The target was an ImmA/IrrE family metallo-endopeptidase.

Target sequence: MKIKILGTEYKIKHVKADEAKVEDADGYHEPYSKEIVLVDIPKSPETVANIEEYKKKVLRHEITHAFLHESGLAGNTEWARNEEIVDWIALQFPKLLDAFKETECI

Starting binder sequence: HKVLSKADSASSKKTIALLKKALKLALKDKRDLIKEYKSGEIKDEKEFELMLAMNEAFIAFIRALLIANGGDPDFYKNQ

Predicted starting complex, target first:
């Protein structure tokens, strides 16, 4: 899958855990190669629904890193490099965006 | 509750400039995407709608960040 982020094309790819360049990561942003990498998570019957929502959150987390990088904010502000803030955006921004759209303030 | 003073807003001016450039790029991405769909370079309507939705989310995020930094969220709104 490909996505354009602020004029830069990114590839979204899936890898096995033993192929990942970042140890113990479920995903990562690779700014040098313009890639977003999702690391495969073994499926189990108890986690199928939760794992799909988790994978979506991991993807939003890495897209957020790529966006903040391509915008220049990651090079110029501390908050744009903060993992806790990036993860909050990944978890909550879809809900916040829905509220903005529903109230027509965007 | 207090807005940043002029001296404290120096980093906000740089952030606003970066966000304004990002907004211009995101709007160009939108125009390019629409052009690619109309030309047949992107044939799948669902793929186009997904890409457009993601692009609109980027634009909304940039406008929200402009507001947070005291910038004009409506730059280029009549493009």

All structures, and all gains, losses and neutral effects, were computed rather than measured.

## Variant 1: L18H, L19P, L25I, L65G

The predicted effect of L18H, L19P, L25I and L65G was unfavorable for binding relative to the starting design, which served as the template. Binder L18 had rested against target G72, L73 and N76, while L19 grazed target L73, L25 met target L6 and L65 met target W79. The variant could not be placed reliably. Proline and glycine both tend to destabilize helices, but no mutation could be blamed individually.

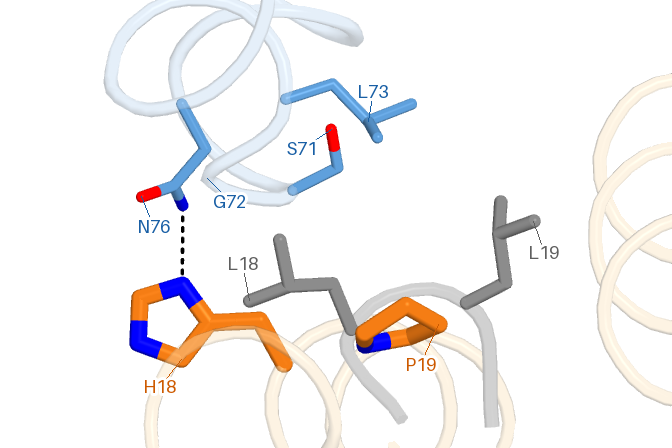
L18H and L19P are shown near target S71, G72, L73 and N76, with old side chains gray, new ones orange and target residues blue. These views use one predicted model apiece and draw its polar contacts as dashes; the text goes by what most predictions agree on, which may be fewer bonds.

## Variant 2: K14A, A22I, A57L, F58L

Together, K14A, A22I, A57L and F58L made predicted binding weaker. In the template, K14 hydrogen-bonded to target N76, A22 lay against target L6, A57 skimmed target F93 and L97, and F58 nestled among target I5, I63 and F67. The new binding geometry was uncertain, so lost interactions could not be distinguished from crowding at the former alanines.

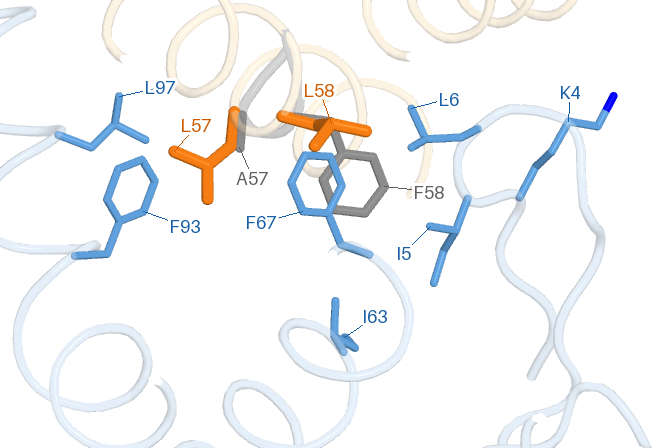
F58L and A57L, laid onto the template's pose, are shown with target I5, I63, F67, F93 and L97.

## Variant 3: L18E

Engineered into the template, L18E loosened modelled binding. This leucine in the binder's first helix had covered target G72, L73 and N76, and no dependable pose emerged with glutamate. Burying a charge against that uncharged patch was probably costly.

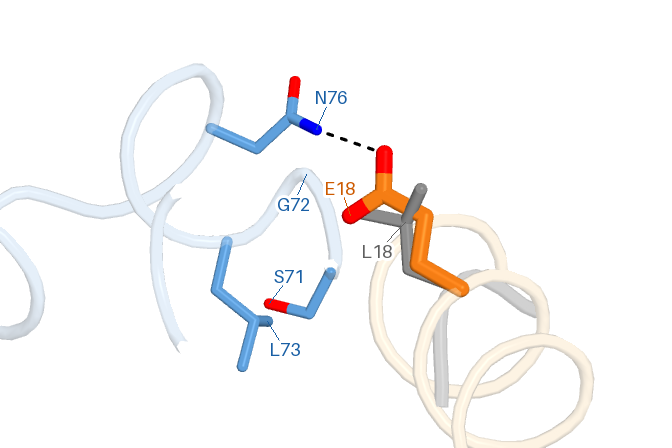
L18E is shown beside target S71, G72, L73 and N76.

## Variant 4: N69F

The binder with N69F was a stronger predicted hit than the template. Asparagine at this second-helix position had made no lasting contact, whereas phenylalanine reached target W79. Laying a nonpolar ring against the indole plausibly extended the hydrophobic interface. N69F was carried forward.

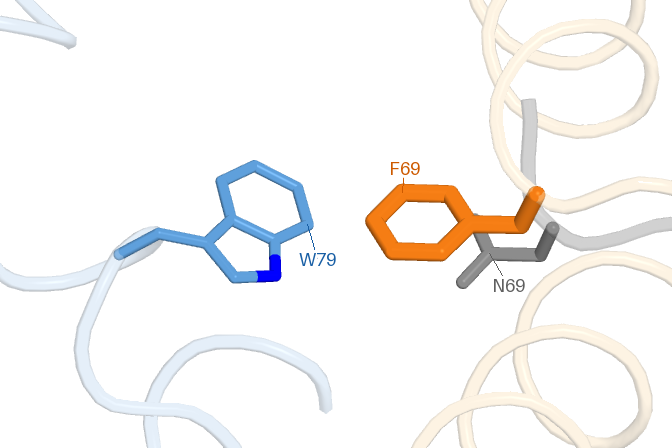
N69F is shown with target W79.

## Variant 5: A22Y, L25M, A26I, A60L

Against the template, A22Y, L25M, A26I and A60L were together predicted to be far worse. Binder A22, L25 and, marginally, A26 had all touched target L6, while A60 met target I106. The variant had no trustworthy pose. Enlarging the alanines may have prevented a close approach, although the mutations were not separated here.

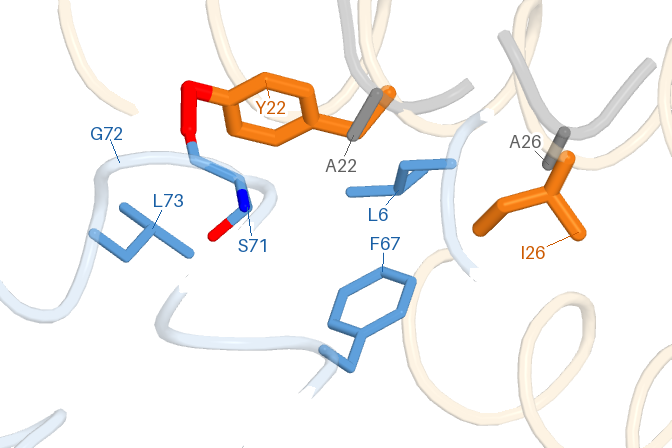
A22Y and A26I are shown near target L6, F67 and L73.

## Variant 6: A26F

The computed effect of A26F alone was strongly unfavorable for binding. The first-helix alanine had only brushed target L6, and with phenylalanine the binder could no longer be positioned with confidence. The light contact probably concealed a space too tight for a ring.

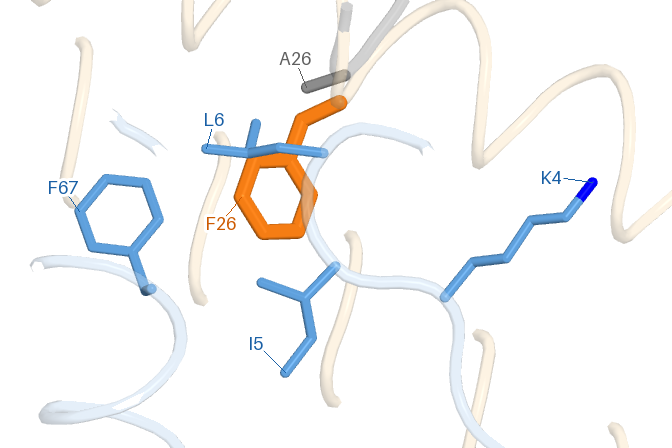
A26F is shown with target K4, I5, L6 and F67.

## Variant 7: M54I

M54I left predicted binding about the same. In the second helix, methionine had leaned on target I63, while isoleucine only grazed target M1 and I3. Binder L50 gained contact with target M1, but L18 lost target G72 and A60 lost target I106. Methionine's reach appeared dispensable, and the template was kept.

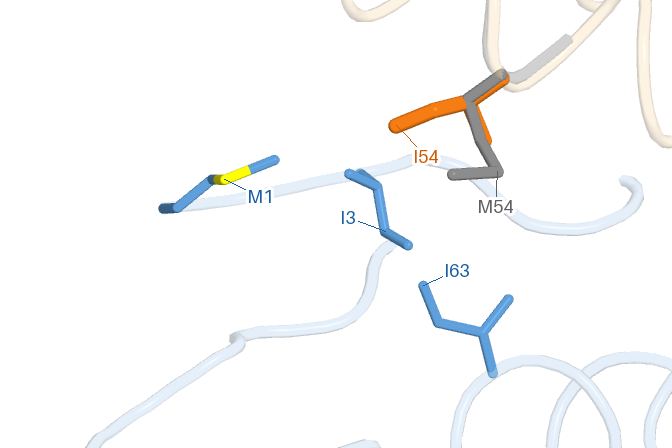
M54I is shown among target M1, I3 and I63.

## Variant 8: F58M

Introduced into the template, F58M roughly preserved modelled binding. Methionine retained target I5 and F67 and exchanged target I63 for L6, while binder L18 lost target G72. A flexible nonpolar chain could apparently stand in for this second-helix ring, but it was not adopted.

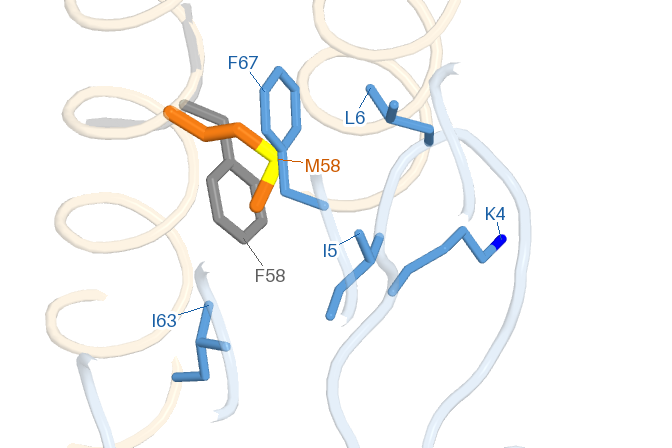
F58M is shown with target I5, L6, I63 and F67.

## Variant 9: F58Y

The binder with F58Y was a weaker predicted hit than the template. Tyrosine kept target I63 and F67 but lost I5, and a new salt bridge from binder D32 to target K4 did not compensate. The hydroxyl probably suited this largely nonpolar site poorly, given that phenylalanine and methionine both fitted.

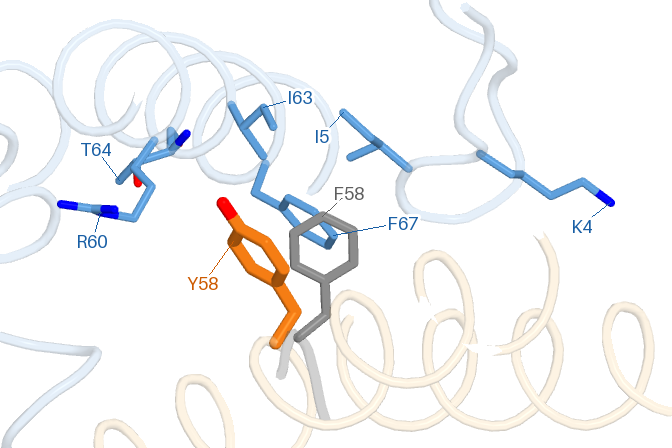
F58Y is shown with target K4, I5, I63 and F67.

## Variant 10: A64V

Compared with the template, A64V gave better predicted binding. Alanine had scarcely reached target F100 from the second helix, whereas valine settled against it. The extra methyl groups likely filled a small hydrophobic gap, outweighing the loss of contact between binder A60 and target I106. A64V joined the template.

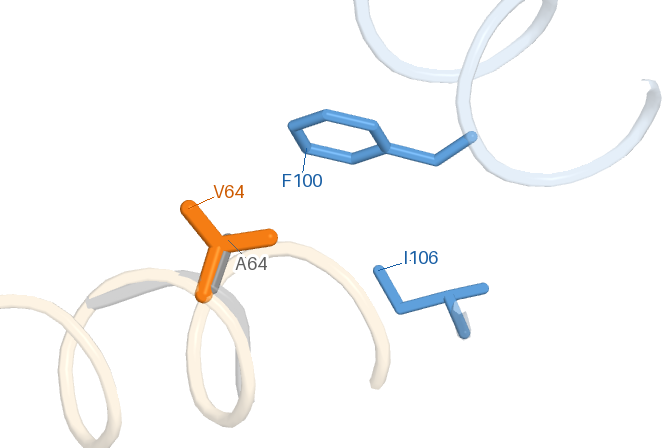
A64V is shown beside target F100 and I106.

## Variant 11: L18Y

The predicted effect of L18Y was favorable for binding. Tyrosine kept leucine's contacts with target G72, L73 and N76 and added a hydrogen bond to N76. Nearby, binder T15 gained packing and a hydrogen bond with target W79, and binder K14 moved its hydrogen bond to the backbone of target N76. Unlike glutamate, tyrosine offered a polar tip with a broad, uncharged surface, which probably suited this mixed patch. The variant became the template.

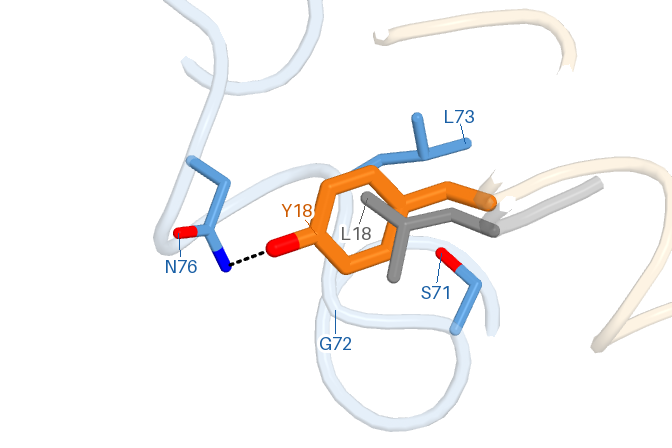
L18Y is shown with target S71, G72, L73 and N76.

## Variant 12: L65W

L65W made little difference to predicted binding. Leucine by now only skimmed target W79, while tryptophan engaged target W79, I89 and F93, and binder M54 gained contact with target I63. The contacts did not explain why fuller packing brought no benefit. The template kept leucine.

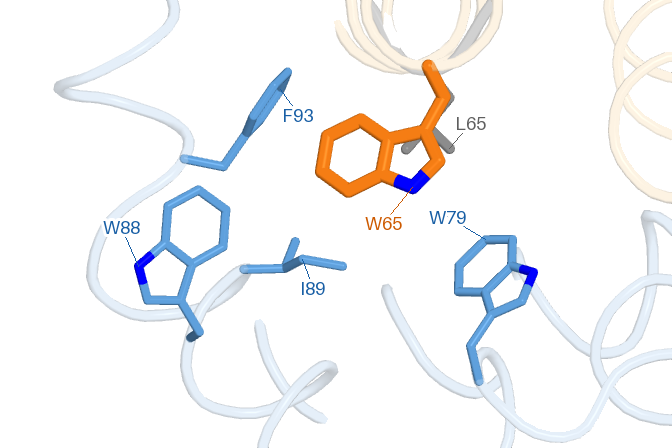
L65W is shown among target W79, W88, I89 and F93.

## Variant 13: L25Q

Built into the template, L25Q left modelled binding essentially intact. Glutamine maintained the contact with target L6 and also reached G7, suggesting that this loop did not need a fully hydrophobic partner here. The template was unchanged.

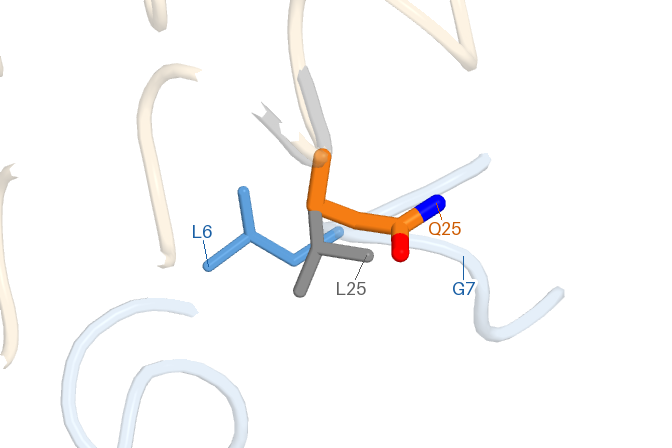
L25Q is shown beside target L6 and G7.

## Variant 14: D29E, M54L, F61Y, R63Y

The binder with D29E, M54L, F61Y and R63Y was a far weaker predicted hit than the template. Binder D29 had touched target K4 and L6 and hydrogen-bonded to the backbone of L6 and G7. The longer glutamate kept only the L6 packing and the G7 bond. Binder L54 sat more firmly against target I3, Y61 retained target F67, I89 and F93, and position 63 stayed unengaged. Binder A60 lost target L97, and V64 lost target F93. A poorer grip on the loop or a buried hydroxyl at 61 might have been responsible, but neither was isolated.

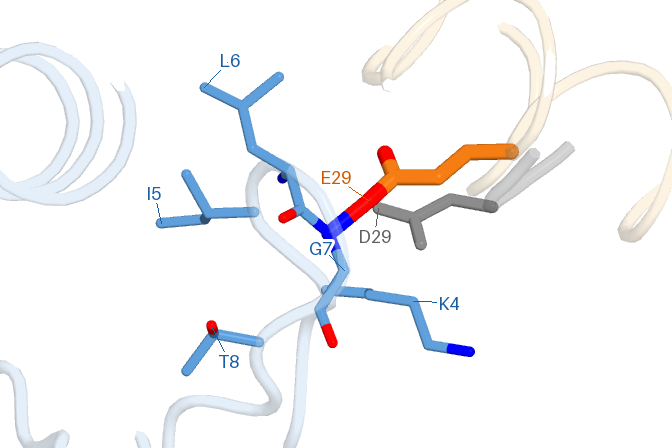
D29E is shown with target K4, L6 and G7.

## Variant 15: R63P

Relative to the template, R63P was computed to bind worse. Neither residue made a persistent target contact, and the decline came despite binder E36 gaining a salt bridge to target K4 and binder M54 closing on target I3 and I63. The contacts did not account for it; proline may have strained the second helix.

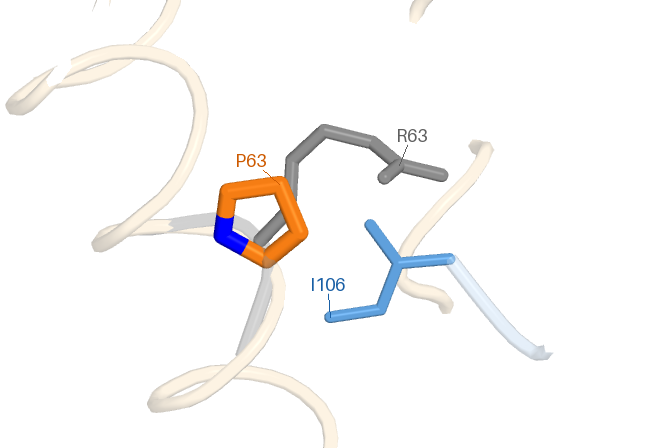
R63P is shown with target I106.

## Variant 16: F69Y

The predicted effect of F69Y was strongly unfavorable for binding. A hydrogen bond to target W79 replaced the ring's packing there. Binder T15 lost its packing and hydrogen bond with that tryptophan, and binder K14 shifted its bond from the backbone of target N76 to the side chain. The hydroxyl seemed to unsettle this whole end of the interface.

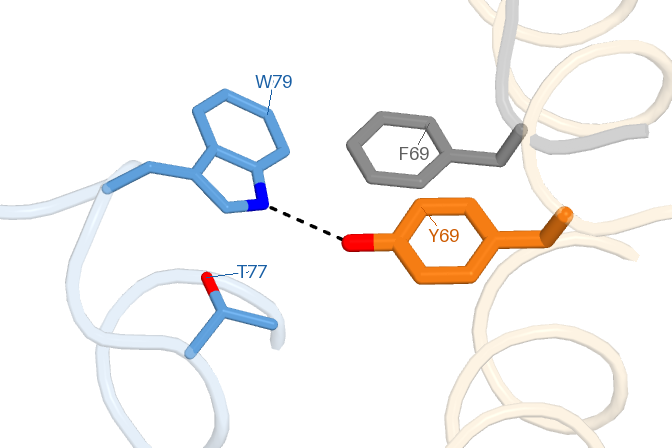
F69Y is shown beside target T77 and W79.

## Variant 17: L25Q, M51Q, M54I, F61L

Together, L25Q, M51Q, M54I and F61L made predicted binding stronger. Binder Q51 hydrogen-bonded to the backbone of target K2, a residue that methionine had only brushed, and binder L61 kept phenylalanine's contacts with target F67, I89 and F93. Binder Q25 again spanned target L6 and G7, while I54 lightly touched target M1 and I3. Since L25Q and M54I had each been neutral alone, the gain may have come from M51Q, F61L or the combination. All four entered the template.

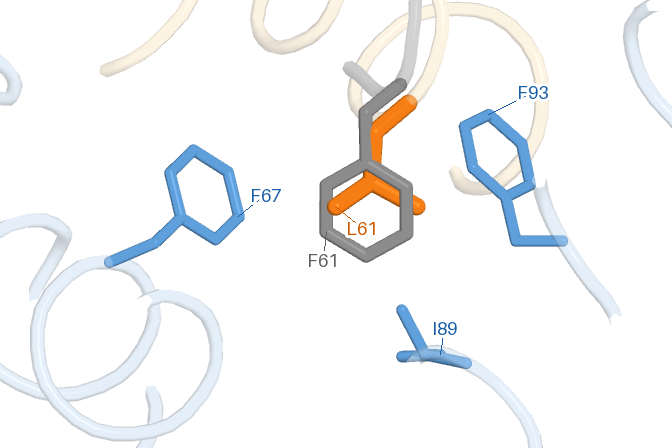
F61L is shown among target F67, I89 and F93.

## Variant 18: F69M

Placed in the new template, F69M loosened modelled binding. Phenylalanine had lain against target W79, but methionine found no stable contact. Hydrophobicity alone seemed insufficient: taken with asparagine and tyrosine, the result suggested a preference for a flat, wholly nonpolar ring.

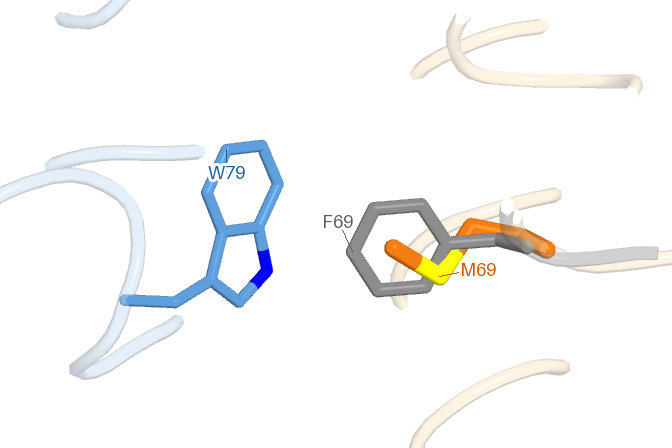
F69M is shown with target W79.

## Variant 19: F58Y

The binder with F58Y was again a weaker predicted hit than its template. Tyrosine kept target I63 and F67 and now touched target T64, hydrogen-bonding to its backbone and side chain. However, it lost target I5, while binder L61 lost target F67 and L65 lost target W79. The new bonds apparently did not repay the disturbed packing.

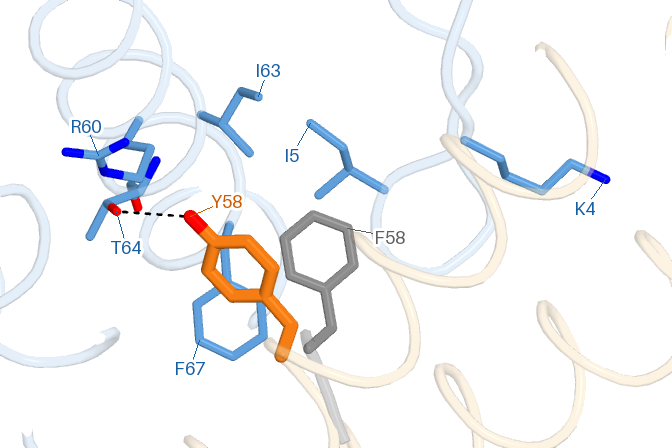
F58Y is shown with target I5, I63, T64 and F67.

## What the predictions favored

Variant 17 was the best design overall and was predicted to bind far better than the start. It carried L18Y, L25Q, M51Q, M54I, F61L, A64V and N69F.

Final binder sequence: HKVLSKADSASSKKTIAYLKKALKQALKDKRDLIKEYKSGEIKDEKEFELQLAINEAFIALIRVLLIAFGGDPDFYKNQ

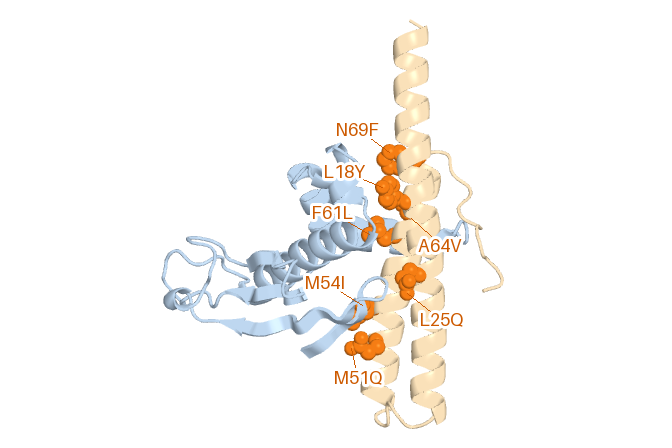
The final complex is shown with the target pale blue, the binder pale orange and the side chains that differ from the start as orange spheres.

Along the binder's second helix, the predictions favored a nonpolar face: phenylalanine or methionine at 58 against target I5 and F67, valine at 64 against target F100, and phenylalanine at 69 against target W79. Leucine or phenylalanine at 61 covered target F67, I89 and F93, with binder I62 and L65 completing the face.

Polar groups fitted around this core. Tyrosine was favored at binder 18, where it both covered and hydrogen-bonded to target N76, alongside bonds from binder K14 to the same residue and T15 to target W79. Binder D29 held the backbone of target L6 and G7, and Q51 that of target K2, although neither was tested alone. Binder positions 25, 54 and 65 tolerated the single mutations tried.

The predictions disfavored a negative charge at binder 18, a bulky ring at 26, proline within the helices, and tyrosine at 58 or 69, even when its hydroxyl found a hydrogen-bonding partner.